# Mutating a strand-pairing minibinder against a thioesterase domain

The starting design is a 78-residue minibinder whose fourth strand lies between strands of its target, a thioesterase domain-containing protein from Bondarzewiaceae. Backbone hydrogen bonds run along both edges of this strand, while the binder's other strands rest against the target's sheet. All structures and binding outcomes here are computed predictions, with no assay behind them.

Target sequence: MGKDAAWIYSLPKSAHIDPTQIQGNLSPEQKQLQANIFTFFIDGAGAAASGYGASLGKRVNYVSMNIEKVEGRGFQAEGVCEVTVTEDMVNVFKVLHGGCSAYLIDLCSSAPLISLGIYEGNDMSGVSQSMNIIYHSSAKLGSELRIISNSISNQGKIRAARCEIYVS

Starting design: DDDLYATFPSVYPDDSDDDKKKSRGSYTYNLSIYRYDKKSGELTLVGSDVRTVRNDPDDDDDDRKLVVAAEVLFLVLS

Folding the sequences together gives this model.
């Protein structure tokens, strides 16, 4: 393996994400890679003893990923995920826990950056350096969450994405 | 050697026009990301974004409620 990105091609196929159900303009091979990498960050693709939040992460539905060229800015990606607020996601007032929101943001906001890496042939694996989170309203138990993530910057060692969570 | 990064986030409610037609429930997010080059001492703009989000249940095409928004920086490990 001479390239930094080679490790993503050796990941096992995701056991819980069917890449054919991911909407958007990625190729079938790119959708499979996206699913494998996303699953790896949830629970090590089964190799980890446990991953933080893995039971929740495996319930996140990967809805779509779209890459488009934006004049003057290069390629941009938008990913959409969904999940239902369940008992293990709420605080004592039965609304989505702020820490759970942060986990979902951490997991889902990486997805468009991963997709740009796959599309451009770069290794976009990494760790969260900072999260700047603003809470606008609550989401009660049973709410259907729609998690929309967009790439902002994919240059250099620090990359940026925006993540917005809505009740739909 | 790792570069230093500076980010300048801001969020403002949309108060344009003051006619209250669409300004309620709208927020504008601004982000600028600079890299500080330790060798030259210069700041270089490496990313920016302006995003207006609407949390308006009366929107005929969008009944969703904004719960949380975030900007996330990732360190690429290679």
């Amino acid at each position: 393996m001479g390239k930094d990105a080679a490790w993503i091609y050796s990941l096992p196929k995701s056991a819980h994400i069917d890449p054919t159900q991911i909407q958007g303009n990625l190729s079938p091979e790119q959708k499979q890679l996206q699913a494998n990498i996303f699953t790896f960050f949830i629970d090590g693709a089964g190799a980890a003893a446990s991953g933080y939040g893995a039971s929740l992460g495996k319930r996140v539905n990967y809805v779509s990923m779209n890459i488009e060229k934006v004049e003057g800015r290069g390629f941009q990606a938008e990913g959409v995920c969904e999940v239902t607020v369940t008992e293990d996601m709420v605080n004592v007032f039965k609304v989505l826990h702020g820490g759970c929101s942060a986990y979902l943001i951490d997991l889902c906001s990486s997805a468009p950056l991963i997709s740009l890496g796959i599309y451009e042939g770069n290794d976009m694996s990494g760790v969260s350096q900072s999260m700047n989170i603003i809470y606008h309203s609550s989401a009660k138990l049973g709410s259907e969450l729609r998690i929309i993530s967009n790439s902002i910057s994919n240059q250099g060692k620090i990359r940026a994405a925006r993540c917005e969570i809505y009740v739909s | 050697d790792d570069d230093l990064y500076a980010t300048f986030p801001s969020v403002y409610p949309d108060d344009s026009d003051d006619d209250k037609k669409k300004s309620r429930g709208s927020y504008t997010y601004n982000l600028s990301i600079y890299r500080y080059d330790k060798k030259s001492g210069e700041l270089t703009l490496v990313g920016s974004d302006v995003r207006t989000v609407r949390n308006d249940p009366d929107d005929d095409d969008d009944d969703r409620k904004l719960v949380v928004a975030a900007e996330v920086l990732f360190l690429v490990l290679s």

Each variant is made from, and compared with, the running best, initially the starting design. Below, residues numbered up to 78 are the binder's, and higher numbers are the target's.

## 1. p.Pro9Tyr, p.Lys65His and p.Val67Trp

Pro9 rests on Asn132, Lys65 pairs its backbone with Val167, and Val67 sits against Ala139, Ile165 and Tyr166. The variant is a poorer predicted binder and is dropped. It cannot be placed reliably on the target, so crowding by tryptophan is only a guess.

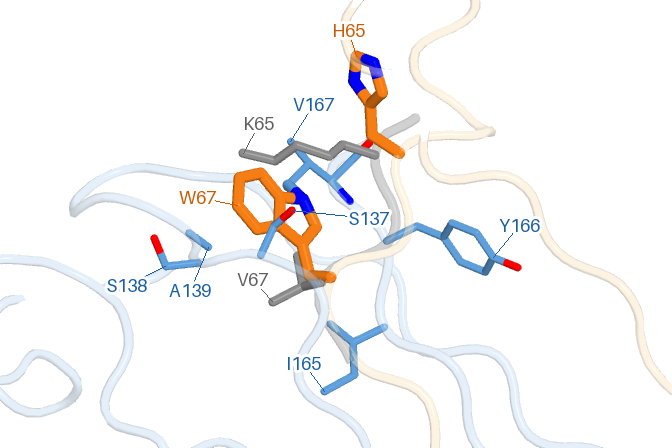
Mutations p.Val67Trp and p.Lys65His near Ala139, Ile165 and Val167, with old side chains gray, new ones orange and target residues blue. Throughout, dashed lines are the polar contacts of just the one model drawn; the text follows the consensus of the predictions, so the two can differ.

## 2. p.Phe74Gln and p.Leu75Ile

Phe74 touches Ser128 and the helical residues Ser109, Ser110 and Leu113; Leu75 touches Gln129, Lys157 and Ile158. The modelled interaction hardly changes, and the starting design stays. Gln74 meets Leu113 and Val127, while Ile75 loses Lys157. Both keep their backbone pairing, which may explain the tolerance.

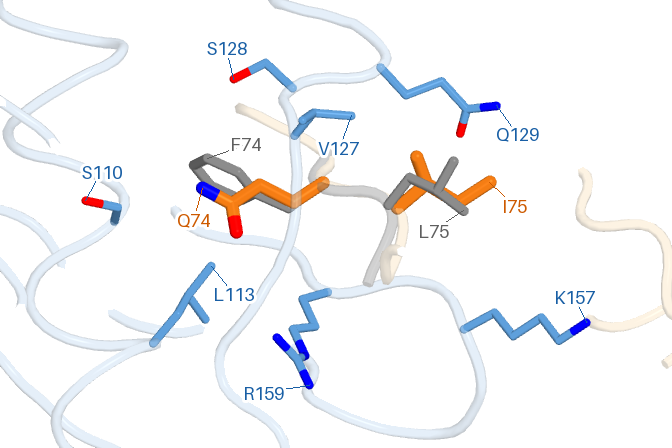
Mutations p.Phe74Gln and p.Leu75Ile near target Leu113, Val127 and Gln129.

## 3. p.Gly47Ser

Gly47, in the third strand, only grazes Ser153. Predicted binding is about the same, so glycine remains. Serine merely brushes Ile152 and Ser153, apparently too lightly to matter.

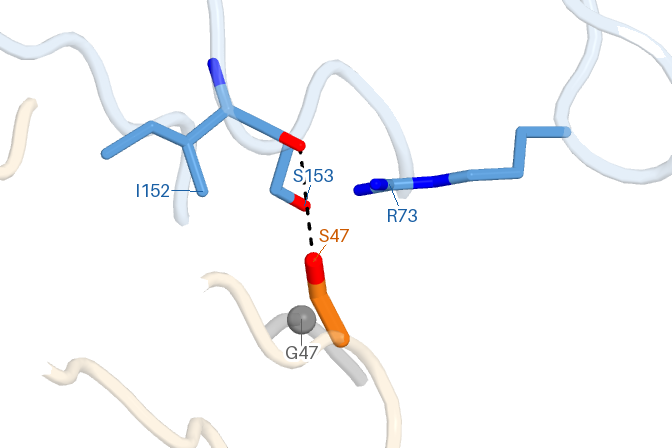
Mutation p.Gly47Ser beside target Ile152 and Ser153.

## 4. p.Tyr27Phe and p.Leu73Trp

Tyr27, in the second strand, leans on His136; Leu73 pairs with Gln129 and Ser130 and touches Ile158 and Ala160. This variant is expected to be a weaker binder and is discarded. No dependable arrangement emerges. Tryptophan may be too bulky here, but the loss of the tyrosine hydroxyl could also contribute.

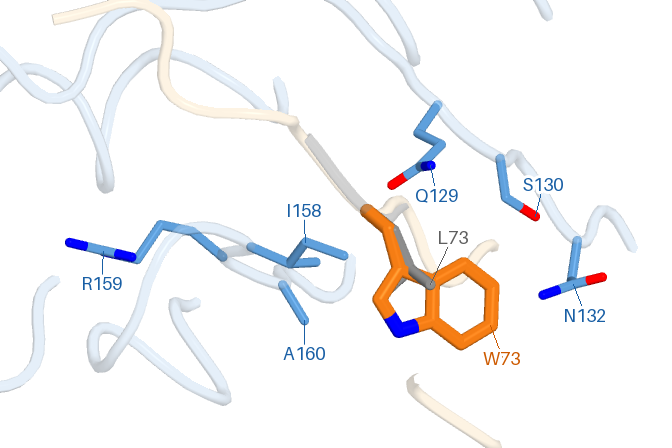
Mutation p.Leu73Trp near target Gln129, Ser130, Ile158 and Ala160.

## 5. p.Ala69Phe

Ala69, in the fourth strand, bonds to Ile134 through its backbone. The modelled interaction gets stronger, making this the running best. Phe69 keeps that pairing and reaches Arg162 and Glu164, while binder Val67 gains contact with Val167. The ring probably covers the hydrocarbon stems of these charged side chains, which a methyl group cannot reach.

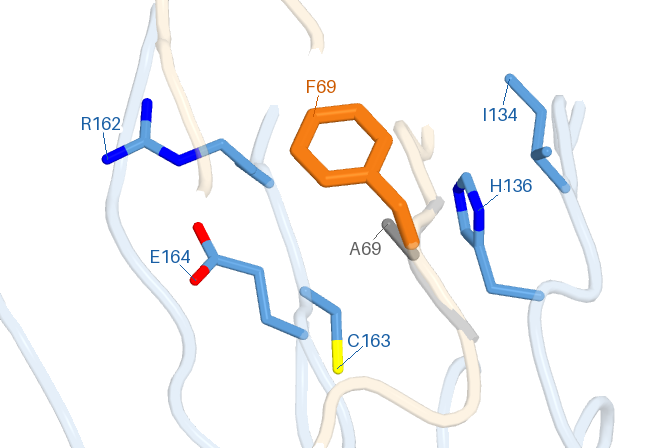
Mutation p.Ala69Phe with target Ile134, Arg162 and Glu164.

## 6. p.Lys65Leu and p.Phe74Asp

Lys65 pairs with Val167, while Phe74 lies against the target's helix and pairs with Arg159. The result is a poorer predicted binder and is set aside. Leu65 touches Tyr166 and Asp74 forms a salt bridge with Arg159, but both lose their backbone pairing. The new contacts seemingly cannot replace that pairing and the helix packing.

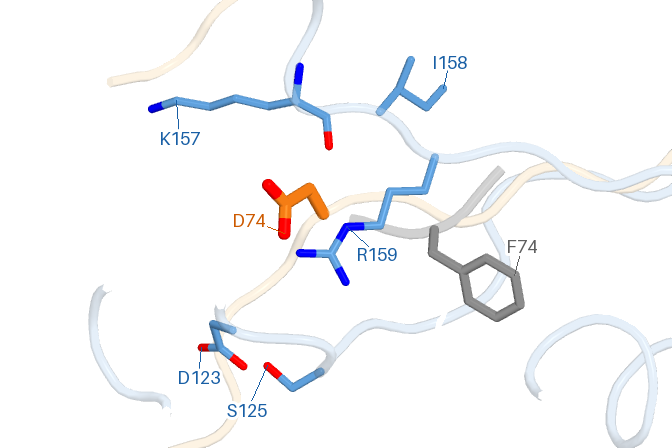
Mutation p.Phe74Asp near target Lys157 and Arg159, with the old binder overlaid on the new pose.

## 7. p.Val11Met, p.Val68Ile and p.Glu71Tyr

Val11, in the first strand, touches Ile134; Val68 meets Ile105, Tyr135 and Ile165; Glu71 pairs with Asn132. Together the mutations give a better predicted binder, and all are carried forward. Met11 extends to His136, Ile68 keeps Tyr135 and Ile165 but loses Ile105, and Tyr71 adds packing against Ile152 and Arg162. Broader coverage of the sheet may be responsible, though no mutation can be credited alone.

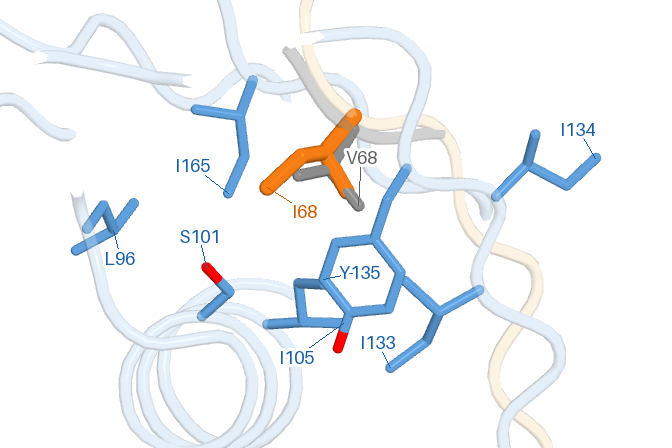
Mutation p.Val68Ile among target Ile105, Tyr135 and Ile165.

## 8. p.Leu75Lys

Leu75 pairs with Val127 and touches Lys157. The modelled interaction holds steady, and leucine is retained. Lys75 keeps the pairing and lies against Gln129 and Ile158 instead, suggesting that the backbone matters more than the side chain here.

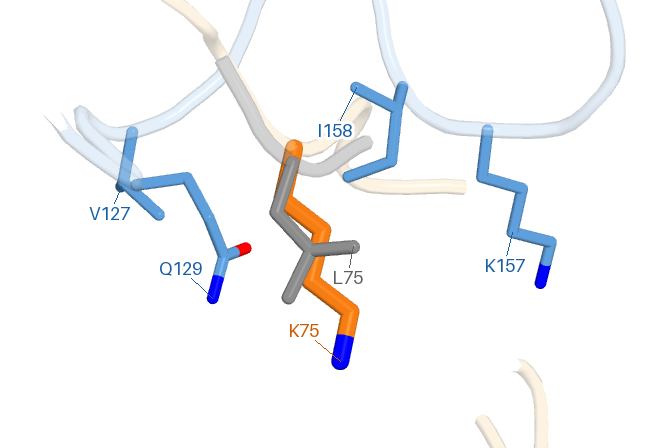
Mutation p.Leu75Lys near target Val127, Gln129, Lys157 and Ile158.

## 9. p.Asp49Arg, p.Lys65Leu and p.Val67Ala

Asp49, in the third strand, touches Ile152 and forms a salt bridge with Arg162. Lys65 pairs with Val167, and Val67 nestles against Ile165 and Val167. The variant is expected to be a far weaker binder and is rejected. There is no trustworthy model of its contacts. Repulsion between Arg49 and Arg162 and lost packing at position 67 are plausible causes, but Leu65 could also contribute.

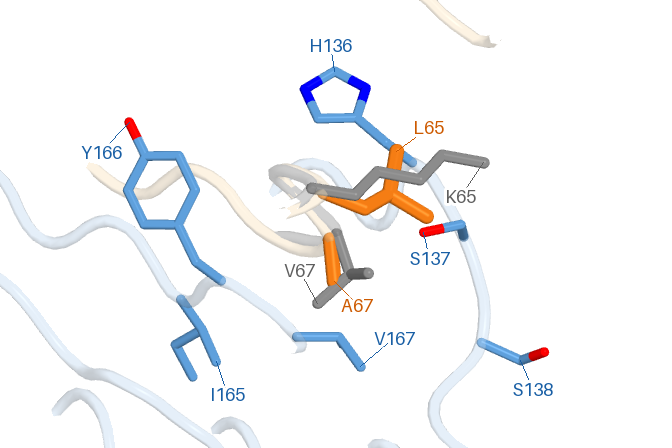
Mutations p.Val67Ala and p.Lys65Leu near target Ile165, Tyr166 and Val167.

## 10. p.Arg64Leu and p.Val67Ile

The loop residue Arg64 touches Tyr166, Ser168 and the similarly charged Arg146; Val67 contacts Ile165 and Val167. Predicted binding stays level, leaving the running best in place. Leu64 keeps the same neighbours without the charge, and Ile67 adds packing against Ser137. Both look favorable, so the contacts do not explain the lack of gain.

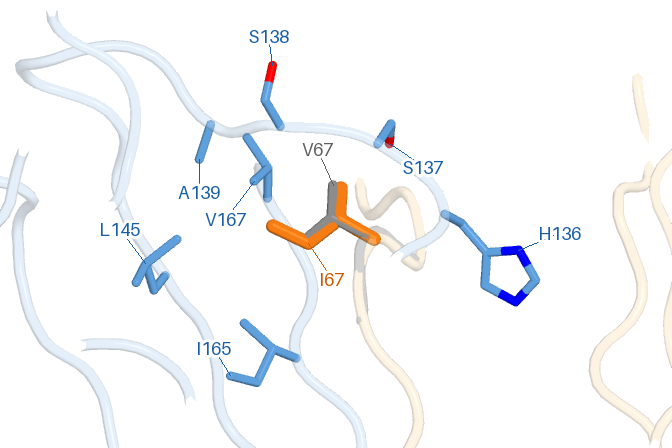
Mutation p.Val67Ile beside target Ser137, Ile165 and Val167.

## 11. p.Arg51Leu, p.Phe74Met and p.Leu77Glu

Arg51 lies against Arg162 and forms a salt bridge with Glu164. Phe74 meets the helix, and Leu77, in the tail, pairs with Ser125 and touches Gly126 and Val127. This is a comparable predicted binder and is not adopted. Leu51 rests on Arg162 and Glu164, Met74 retains Leu113, and Glu77 nearly loses contact. Removing both an attraction and a repulsion at position 51 may balance out.

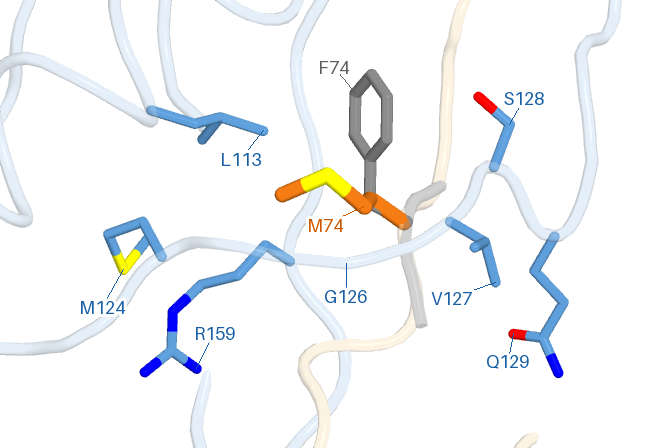
Mutation p.Phe74Met near target Leu113, Gly126 and Val127.

## 12. p.Tyr29Trp and p.Leu77Phe

Tyr29, in the second strand, covers Ile134 and hydrogen-bonds to His136; Leu77 touches Gly126 and Val127. The modelled interaction gets weaker, so neither mutation is kept. Trp29 touches His136 but gives up the hydrogen bond and Ile134. Phe77 adds packing against Ser125, while Phe74 loses Val127 and Ser128. Either disturbed site could account for the decline.

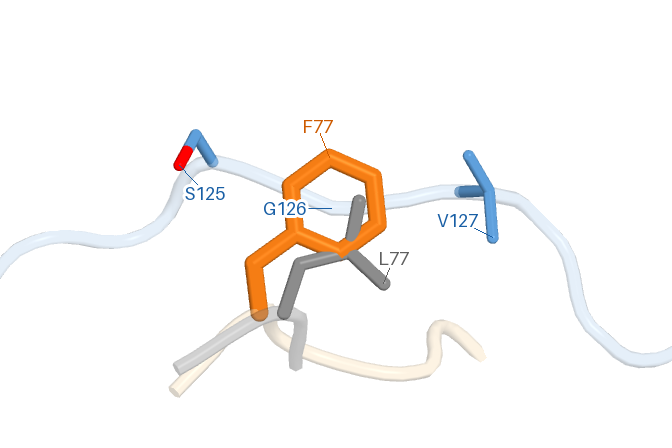
Mutation p.Leu77Phe alongside target Ser125, Gly126 and Val127.

## 13. p.Phe69Tyr

Phe69 lies over Arg162 and Glu164 and pairs with Ile134. The variant is expected to bind about equally well, and phenylalanine stays. Tyr69 makes the same contacts, implying that the ring does the work and the hydroxyl adds little.

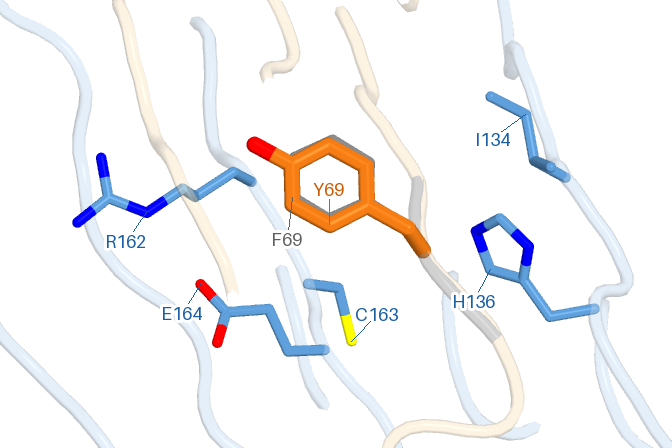
Mutation p.Phe69Tyr with target Ile134, Arg162 and Glu164.

## 14. p.Asp63Glu and p.Val76Gln

Asp63, in a loop, skims Val167 and Ser168; Val76 ends the fourth strand against Lys157 and Arg159. Little changes in the modelled interaction, and the running best stands. Glu63 remains peripheral. Gln76 loses Arg159 but still touches and pairs with Lys157, which seems sufficient.

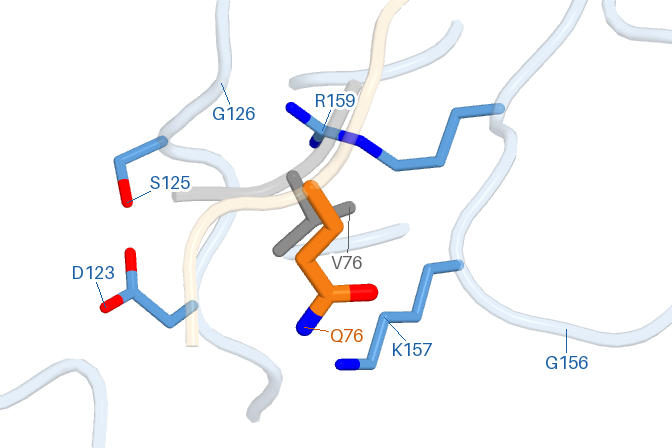
Mutation p.Val76Gln near target Lys157 and Arg159.

## 15. p.Phe74Trp and p.Leu75Glu

Phe74 contacts the helix, Val127 and Ser128, while Leu75 touches Lys157. The variant is neither a better nor a poorer predicted binder and is passed over. Trp74 fits against Ser110, Leu113, Gly126 and Val127, and Glu75 meets Ile158. Preserved backbone pairing again offers a likely explanation.

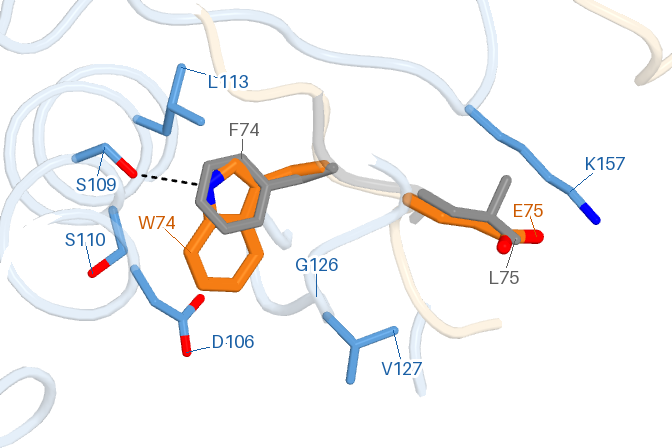
Mutations p.Phe74Trp and p.Leu75Glu near target Ser110, Leu113, Val127 and Lys157.

## 16. p.Asp63Glu, p.Arg64Val and p.Leu77Tyr

Asp63 scarcely reaches the target, Arg64 touches Arg146, Tyr166 and Ser168, and Leu77 lies along Ser125 to Val127. Expected binding is much the same, so nothing is carried forward. Glu63 stays marginal, Val64 trades Arg146 for Val167, and Tyr77 only brushes Ser125. These flanking loop positions appear to contribute little.

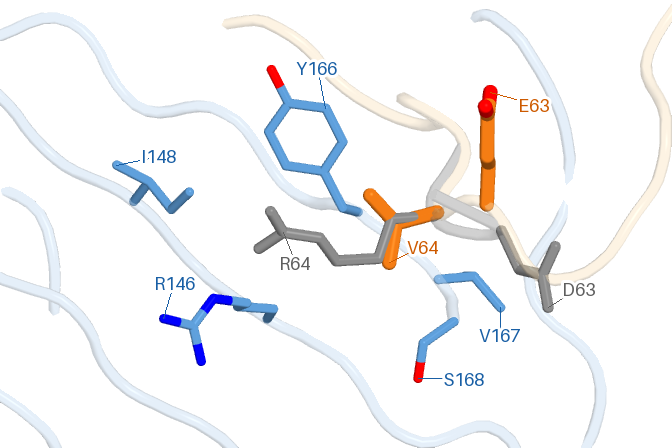
Mutations p.Arg64Val and p.Asp63Glu near target Arg146, Tyr166, Val167 and Ser168.

## 17. p.Thr7Met and p.Val67Ile

Thr7, in the first strand, has no consistent target contact; Val67 touches Ile165 and Val167. This variant is expected to be a stronger binder and becomes the running best. Met7 reaches Ser130 and Met131, and Ile67 adds packing against Ser137. Elsewhere, Tyr5 gains hydrogen bonds to Gln129 and Lys157, and Ile33 meets Ile158. Since p.Val67Ile brings no gain in variant 10, methionine's longer reach is a plausible explanation, although it is never tested alone.

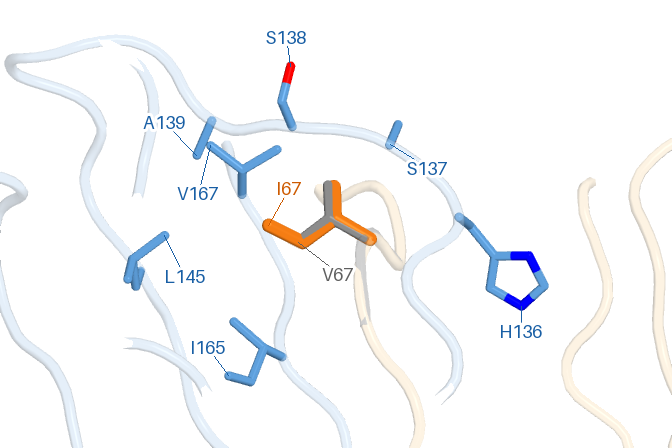
Mutation p.Val67Ile among target Ser137, Ile165 and Val167.

## 18. p.Arg64Leu and p.Phe74Gln

Arg64 rests against Arg146, Tyr166 and Ser168, and Phe74 against Ser110, Leu113, Val127 and Ser128. The modelled interaction is essentially unchanged, and neither mutation is adopted. Leu64 keeps those loop contacts, while Gln74 retains Leu113, Val127 and the pairing with Arg159, which is apparently enough.

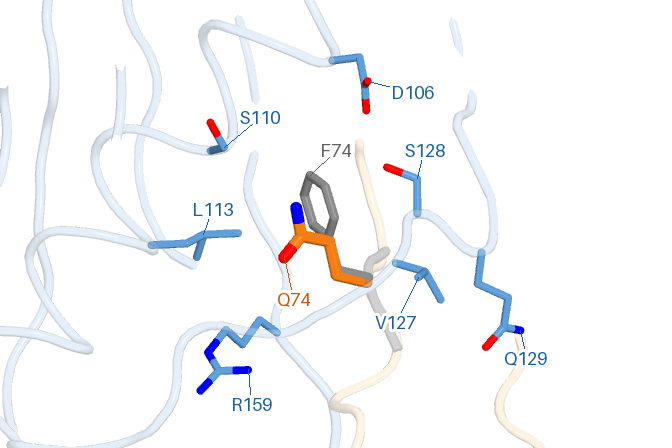
Mutation p.Phe74Gln near target Leu113, Val127 and Arg159.

## The resulting design and its lessons

The overall best is variant 17, a far better predicted binder than the starting design, with a confidently modelled interface. It carries p.Thr7Met, p.Val11Met, p.Val67Ile, p.Val68Ile, p.Ala69Phe and p.Glu71Tyr.

Final design: DDDLYAMFPSMYPDDSDDDKKKSRGSYTYNLSIYRYDKKSGELTLVGSDVRTVRNDPDDDDDDRKLIIFAYVLFLVLS

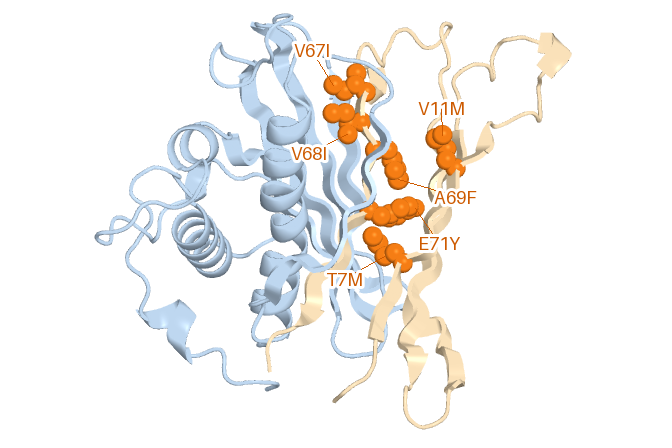
The whole final complex, with the target pale blue, the binder pale orange and side chains that differ from the start as orange spheres.

The predictions favor a binder whose residues 65 to 76 pair continuously with the target's strands, with aliphatic side chains at 67, 68, 70, 72 and 73. They also favor covering the adjacent sheet. The clearest case is an aromatic ring at 69, over Arg162 and Glu164. Tyrosine at 71 and methionines at 7 and 11 fit the same pattern, though their support comes from combined mutations. Asp49 and Tyr29 supply polar contacts to Arg162 and His136 that seem worth preserving.

Positions 63, 64 and 75 tolerate varied substitutions, and 74 accepts phenylalanine, tryptophan, methionine or glutamine, all of which reach Leu113 and keep the backbone pairing. The predictions disfavor combinations containing aspartate at 74, arginine at 49, alanine at 67, tryptophan at 29, 67 or 73, or a replacement for Lys65. None of these is tested alone, so each is a reason for caution rather than an established cause.